The binder covers a polar face of a bacterial shikimate kinase, formed by several helices, the loops beside them and a short stretch of strand. Arginines are plentiful on this surface, which also exposes serines, aspartates and a few hydrophobic side chains. Every structure and every effect described here comes from computation rather than measurement.

Target sequence: MNVVLVGYRGTGKSAVANRIARRLNLRKISLDDAIVRTAGKSIPEIVETDGWPAFRDLEESVVQRFTDQDGLVIDCGGGVIERDANHARLKQAGPVIWLTASVTTIARRIGSDTQRPSLTGAQSFVDEIADVLQRRNPRYQSVSDFEVCTDDATAAQVADAVVTWLVEAGHVPAS

Starting binder, 64 residues: MKFEDFSEDIQEDIKDVIQRFIDTYEQTKENLEEYLKYQVDEGDYDFDEDAVKFAKEYFEKLVQ

This is the structural model for those sequences.
């Protein structure tokens, strides 16, 4: 069986994925890492040299490759739901867990972003997060089977909540 | 501050991120710096400057 994690940046998805994988004796796979291995270059380089459509093409290909496997915790990039083609594949792979966080929490977790270019048109960092979430949240919701808020929880506590739900929902056998 | 002074959660996260780096990138100092910066900027790990420093030291010891 697989467990799929979706959610925007700043939700601690990688740390949670690692803990779920250890708890369930599953192998963790980062789709972003798989994209890098496939392309032979970093994500910023892919976007700069080949553009966002090429990145999304690679993302779609790794989604297909790993959703056809078994025994994985699949850590998806924040934009994995941008292409509708990925939705059915993610849902078929196993239970889909949506990690959420408030705009305030996300901003705090990624808010030392002095490395990001200043936004043209004066849109604030907080407003950018809110705009992205408003557009993406219906897409995350449409693919997900369980939602977990991370605002006031450690990665271990979030992983515990996910595993508890997986057991109660019948995806993981009670020991 | 020593590695052992970090919480068990941060220690686990350091091990995880470094294993991901080793599995994904050519193992150069420049690539490690860029990878760690990217992971912190994405908010996947709650690292301060000390945790980033010790992640680099952990890598150096692991791959000697």

In the starting complex, the binder's first helix runs past target Asn18, Arg19 and Arg22 toward Asp33 and Val36. Its second helix and the following loop meet target Arg9, Gly10, Ser14 and Ala15. Each step modifies the parent, meaning the best design up to that point, and is compared with it.

## Step 1: Asp23 and Glu42

The binder bearing Asp23 to Glu and Glu42 to Asn is predicted to engage the target less tightly than the parent does. Position 23, in the first helix, only grazes target Arg37 in either form. At the end of the second helix, Asn42 keeps the packing on target Arg9 and the backbone hydrogen bond to Gly10, but its neutral amide cannot keep the Arg9 salt bridge. That may explain the decline, although binder Glu12 also loses salt bridges and neither substitution is tested alone.

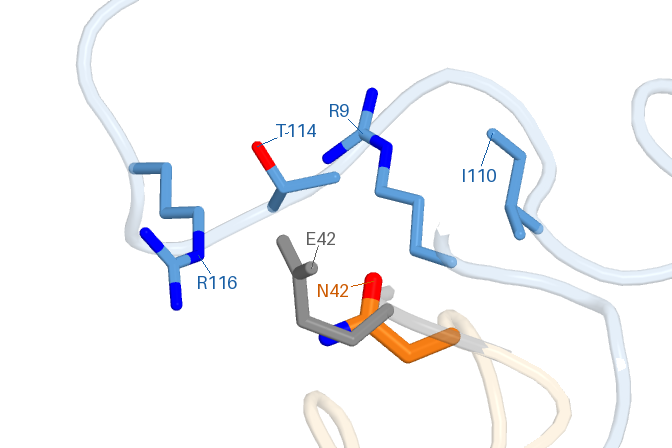
Glu42 to Asn, with the old side chain gray, the new one orange, and target Arg9, Ile110, Thr114 and Arg116 blue. In every panel, a dashed line is a polar contact in that particular model; only those that persist from model to model count as bonds in the text.

## Step 2: Arg20 and Tyr45

The computed outcome of Arg20 to Glu with Tyr45 to Trp is a loss in engagement. From the first helix, Arg20 hydrogen bonds to target Ser14 and Ser30 and forms a salt bridge with Asp33. Glu20 gives these up, pairing with target Lys28 while placing a negative charge near Asp33. Trp45 packs on target Ser14 and Ala15 as the tyrosine does, so the charge reversal is the likelier cause.

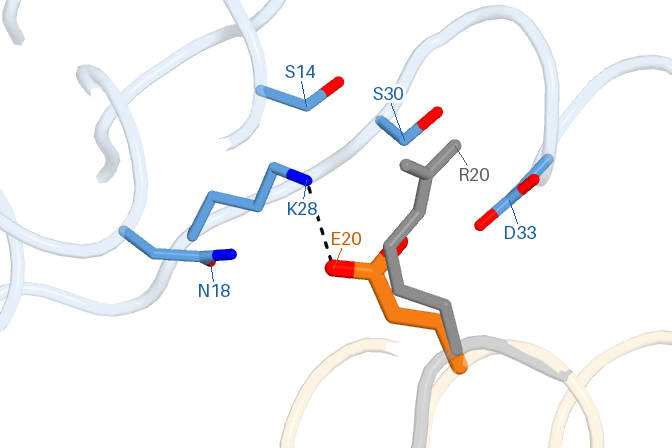
Arg20 to Glu beside target Ser14, Asn18, Lys28, Ser30 and Asp33.

## Step 3: Thr24

Per the model, Thr24 to Ile probably lowers affinity for the target. Both side chains pack on target Asp33 and Val36 from the end of the first helix, but isoleucine lacks the hydroxyl that hydrogen bonds to Arg37. A new backbone bond from binder Asp23 to Arg37 apparently does not compensate, suggesting that this site rewards a small polar group.

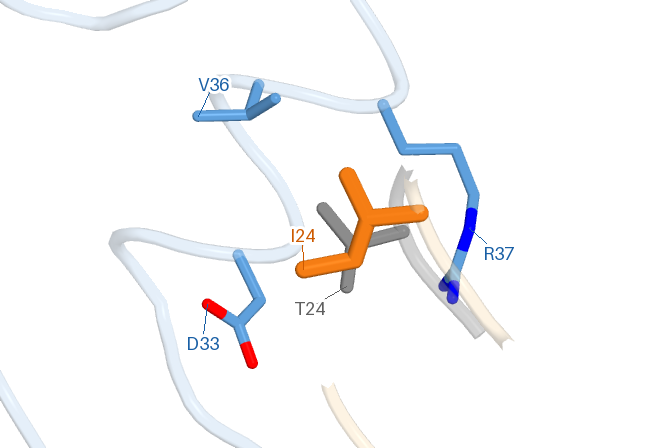
Thr24 to Ile beside target Asp33, Val36 and Arg37.

## Step 4: Arg20

The binder bearing Arg20 to Tyr is predicted to engage the target about as tightly as the parent does, and the parent is kept. Tyrosine forfeits the salt bridge with target Asp33 but removes a positive charge near Lys28. It packs on target Lys28, Ser30 and Asp33 and hydrogen bonds to the Ser30 backbone. A long side chain with a polar tip can evidently serve here without a charge.

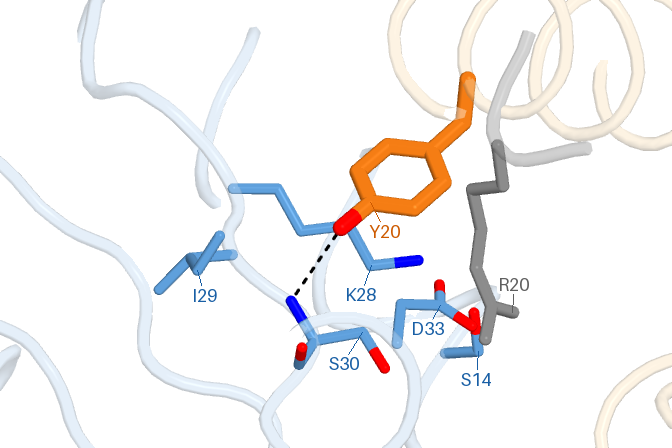
Arg20 to Tyr beside target Ser14, Lys28, Ile29, Ser30 and Asp33.

## Step 5: Thr24, Glu34 and Val40

The modelled outcome of Thr24 to His, Glu34 to Gln and Val40 to Ile is a loss in engagement. His24 lies against target Asp33 and Arg37 but lacks threonine's Arg37 hydrogen bond and Val36 packing. In the second helix, position 34 makes no lasting contact and Ile40 only brushes target Arg109, Ile110 and Asp113. Position 24 is the plausible cause, in keeping with step 3, but is not isolated.

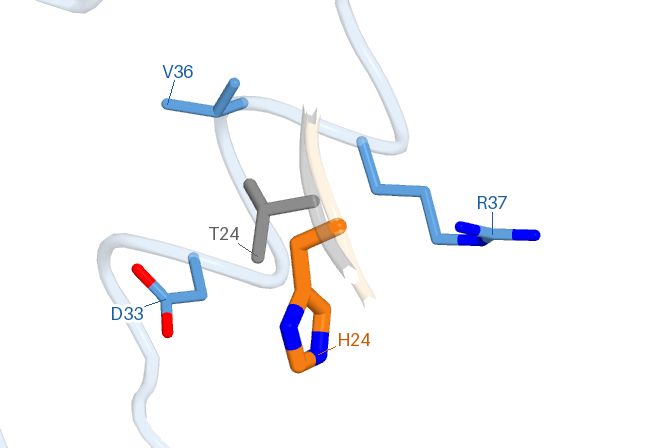
Thr24 to His beside target Asp33, Val36 and Arg37.

## Step 6: Tyr25 and Tyr45

Per the model, Tyr25 to Glu with Tyr45 to Trp probably lowers affinity sharply. The binder can no longer be placed reliably, so its new contacts are unknown. In the parent, these loop tyrosines rest on the target, Tyr25 on Val36 and Ser42, and Tyr45 on Ser14 and Ala15. Trp45 still packs in step 2, which casts suspicion on the exchange of a ring for a carboxylate beside hydrophobic Val36.

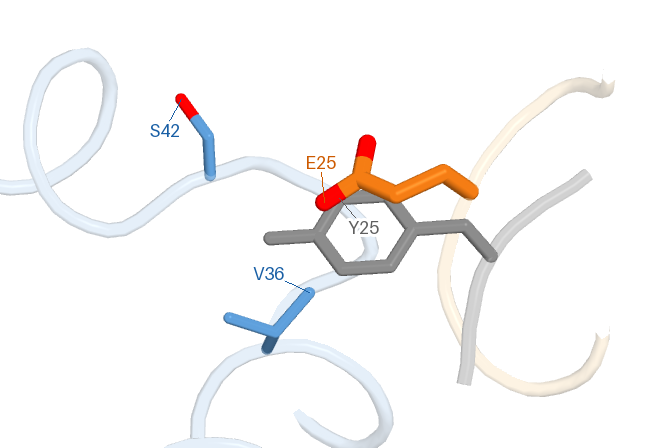
Tyr25 to Glu beside target Val36 and Ser42.

## Step 7: Arg20

The binder bearing Arg20 to His is expected to engage the target far less tightly than the parent does. No dependable arrangement of the complex emerges. Histidine is mostly uncharged, but so is the tolerated tyrosine. Its shorter reach toward target Ser30 and Asp33 is therefore a better explanation than charge alone.

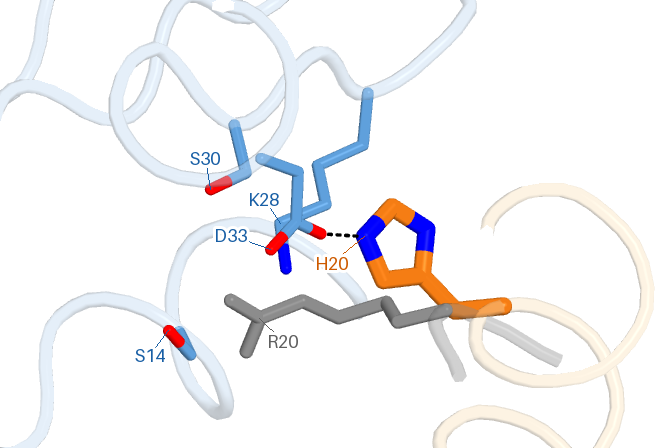
Arg20 to His beside target Ser14, Lys28, Ser30 and Asp33.

## Step 8: Arg20, Asp41 and Asp44

The predicted outcome of Arg20 to Thr, Asp41 to Tyr and Asp44 to Trp is a large loss in engagement. The binder's position becomes uncertain. Threonine is probably too short to replace the arginine's contacts. Bulky rings also arrive where Asp41 makes a backbone hydrogen bond to target Arg9 and Asp44 bonds to target Ser14. Any of these changes could be responsible.

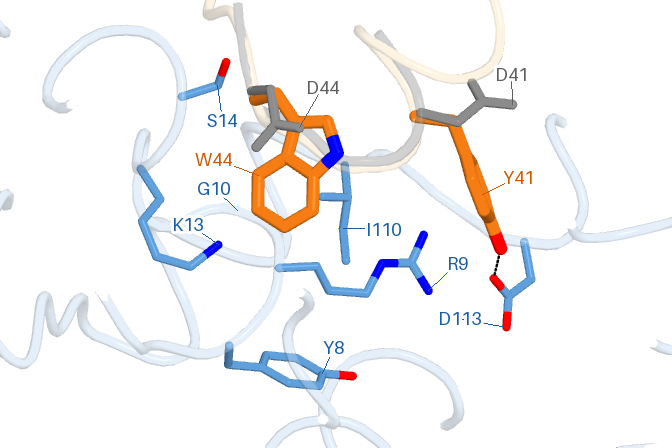
Asp44 to Trp and Asp41 to Tyr among target Tyr8, Arg9, Gly10, Lys13, Ser14, Ile110 and Asp113.

## Step 9: Asp44

Per the model, Asp44 to Asn probably boosts affinity for the target, and this design becomes the parent. The loop residue still packs on target Ser14 but loses its hydrogen bond there, so the contacts do not explain the gain. Asparagine preserves size while removing a charge, which may relieve repulsion in a binder segment that also holds Asp41, Glu42 and Asp46.

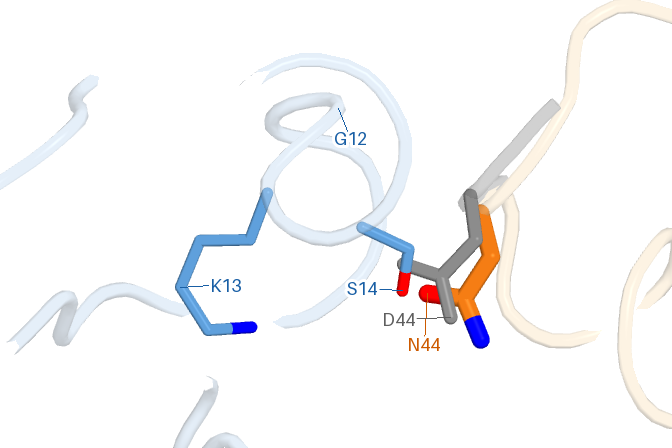
Asp44 to Asn beside target Gly12, Lys13 and Ser14.

## Step 10: Glu12

The binder bearing Glu12 to Arg is predicted to engage the target far less tightly than the parent does. From the first helix, Glu12 forms salt bridges with target Arg19 and Arg22 and a hydrogen bond with Asn18. Arg12 loses these and packs against the like-charged Arg22. This basic patch appears to need an acidic partner.

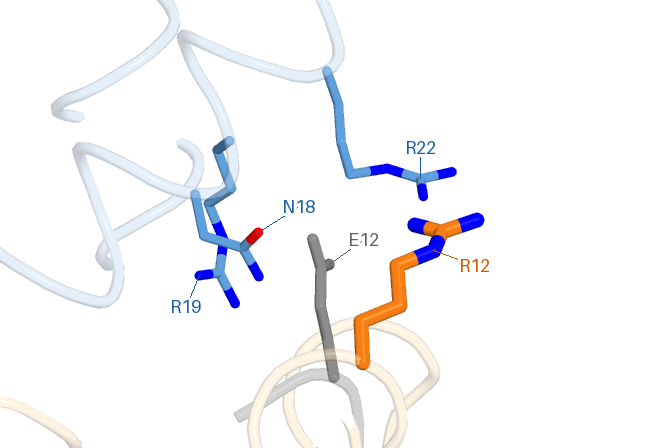
Glu12 to Arg beside target Asn18, Arg19 and Arg22.

## Step 11: Asp13, Tyr25 and Glu42

The computed outcome of Asp13 to Leu, Tyr25 to Phe and Glu42 to Trp is a large loss in engagement. The model finds no trustworthy placement for the binder. Leu13 and Trp42 remove the carboxylates that pair with target Arg19 and Arg9, respectively, whereas Phe25 keeps a ring that could rest on target Val36. The lost charges seem the likelier cause, though the effects cannot be separated.

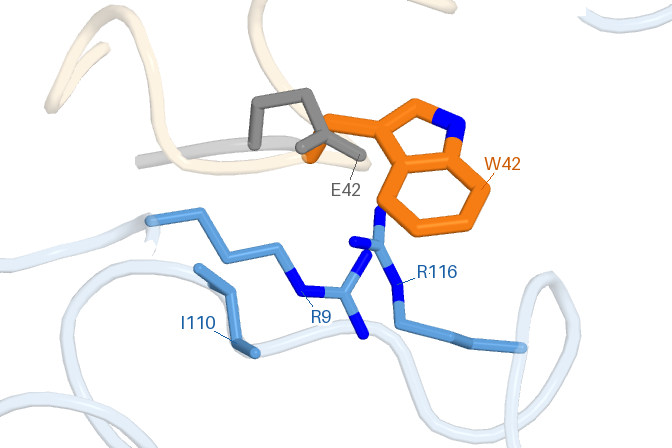
Glu42 to Trp beside target Arg9, Ile110 and Arg116.

## Step 12: Phe3 and Val40

Per the model, Phe3 to Leu with Val40 to His probably boosts affinity, and both are carried forward. Position 3, near the amino terminus, has no stable target contact in either form. Val40 lightly touches target Arg109 and Asp113, and His40 lightly touches Arg109 and Ile110. Nearby, binder Asn44 gains hydrogen bonds to target Ser14 and the Ala15 backbone, while Glu42 loses its packing on Arg9. Better seating of the loop may underlie the gain, but neither substitution can take sole credit.

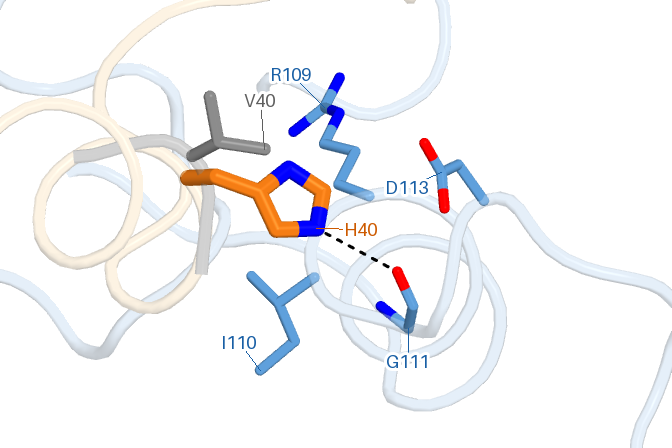
Val40 to His beside target Arg109, Ile110, Gly111 and Asp113.

## Step 13: Asn44

The binder bearing Asn44 to Asp is expected to engage the target less tightly than the parent does. Both residues make the same contacts with target Ser14 and Ala15, which leaves the difference unexplained by contacts. The reversal agrees with step 9, however, so the predicted preference for the neutral amide holds in two backgrounds.

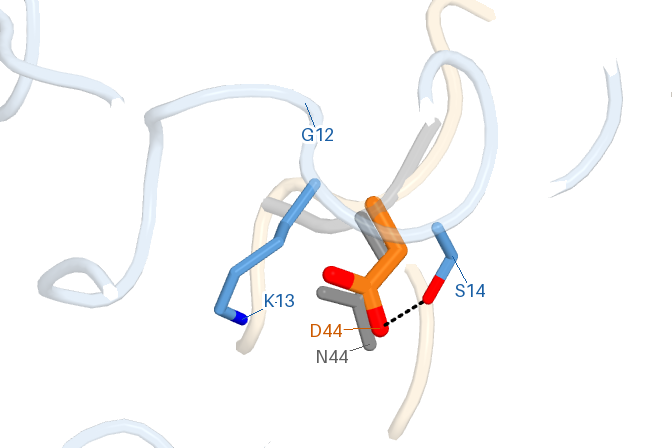
Asn44 to Asp beside target Gly12, Lys13 and Ser14.

## Step 14: Glu42, Asn44 and Glu60

The modelled outcome of Glu42 to Asn, Asn44 to Asp and Glu60 to Lys is a large loss in engagement. Positions 42 and 44 keep their hydrogen bonds to target Gly10, Ser14 and Ala15, and position 60, in the third helix, stays clear of the target. Farther away, binder Glu12 loses its hold on target Asn18 and Arg19. Asp44 is already unfavorable alone, and the other substitutions may compound it.

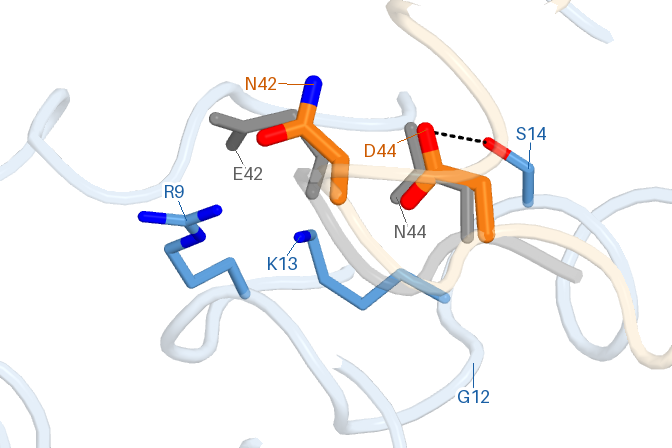
Asn44 to Asp and Glu42 to Asn beside target Arg9, Gly12, Lys13 and Ser14.

## Step 15: Lys15, Ile18 and Phe54

Per the model, Lys15 to Leu, Ile18 to Leu and Phe54 to Met together probably boost affinity, and all enter the parent. Positions 15 and 18 lie in the first helix and position 54 in the third, and none makes sustained contact with the target. Binder Asn44 gains a backbone hydrogen bond to target Ser14. The effect is presumably indirect, perhaps through helix stability or packing within the binder.

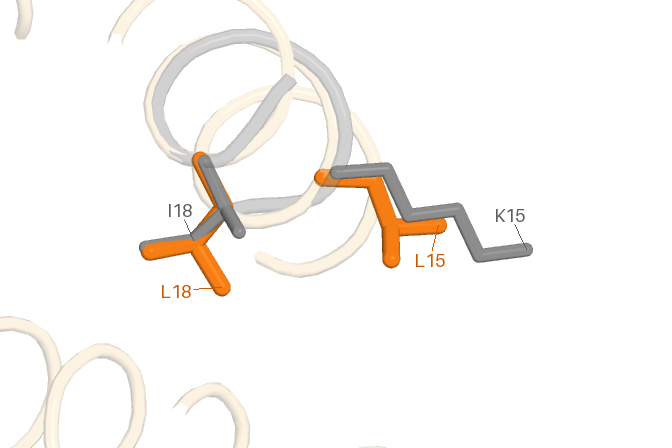
Lys15 to Leu and Ile18 to Leu, with no target residue near enough to be drawn.

## Step 16: Tyr35 and Asp46

The binder bearing Tyr35 to Gln and Asp46 to Thr is predicted to engage the target far less tightly than the parent does. How it would sit on the target is unresolved. In the parent, Tyr35 hydrogen bonds from the second helix to target Asp33, and loop residue Asp46 forms a salt bridge with target Arg108. Glutamine is shorter than tyrosine and threonine is uncharged, so either could remove an anchor.

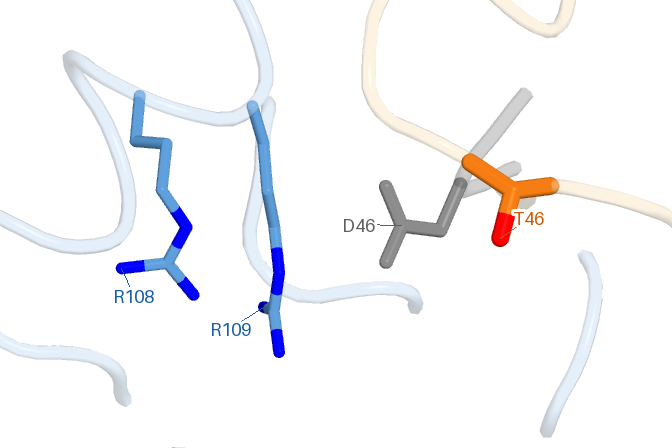
Asp46 to Thr beside target Arg108 and Arg109.

## The resulting design

The best design is the one from step 15, which carries Phe3 to Leu, Lys15 to Leu, Ile18 to Leu, Val40 to His, Asp44 to Asn and Phe54 to Met. It is predicted to bind far better than the starting binder, and its interface is modelled with confidence.

Final sequence: MKLEDFSEDIQEDILDVLQRFIDTYEQTKENLEEYLKYQHDEGNYDFDEDAVKMAKEYFEKLVQ

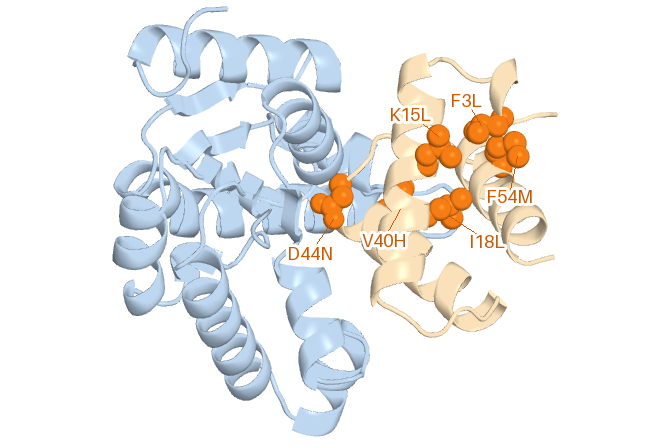
The whole final complex, with the target pale blue, the binder pale orange and the side chains that differ from the start as orange spheres.

## What the predictions favor

The predictions favor acidic binder residues opposite the target's arginines. The clearest case is Glu12 against Arg19 and Arg22. Binder Asp9 and Asp13 also pair with Arg19, Glu42 with Arg9 and Asp46 with Arg108, although none of these is tested alone.

Around target Ser30 and Asp33, binder position 20 needs a long side chain with a polar tip, either arginine or tyrosine. Position 24 favors threonine, which both packs on target Val36 and bonds to Arg37. The design also retains Tyr25 on target Val36, Tyr35 at Asp33 and Tyr45 on Ser14 and Ala15, with His40 packing on Ile110. Binder residues 41 to 44 make backbone hydrogen bonds along the target segment from Arg9 to Ala15, and position 44 favors neutral asparagine. Substitutions away from the interface can also help, at least in combination.

The changes to avoid are a positive charge at binder position 12, histidine at 20, isoleucine at 24 and aspartate at 44. Combinations that put bulky rings at positions 41, 42 or 44, or that remove the ring at 25 or 35, also fare poorly in the predictions.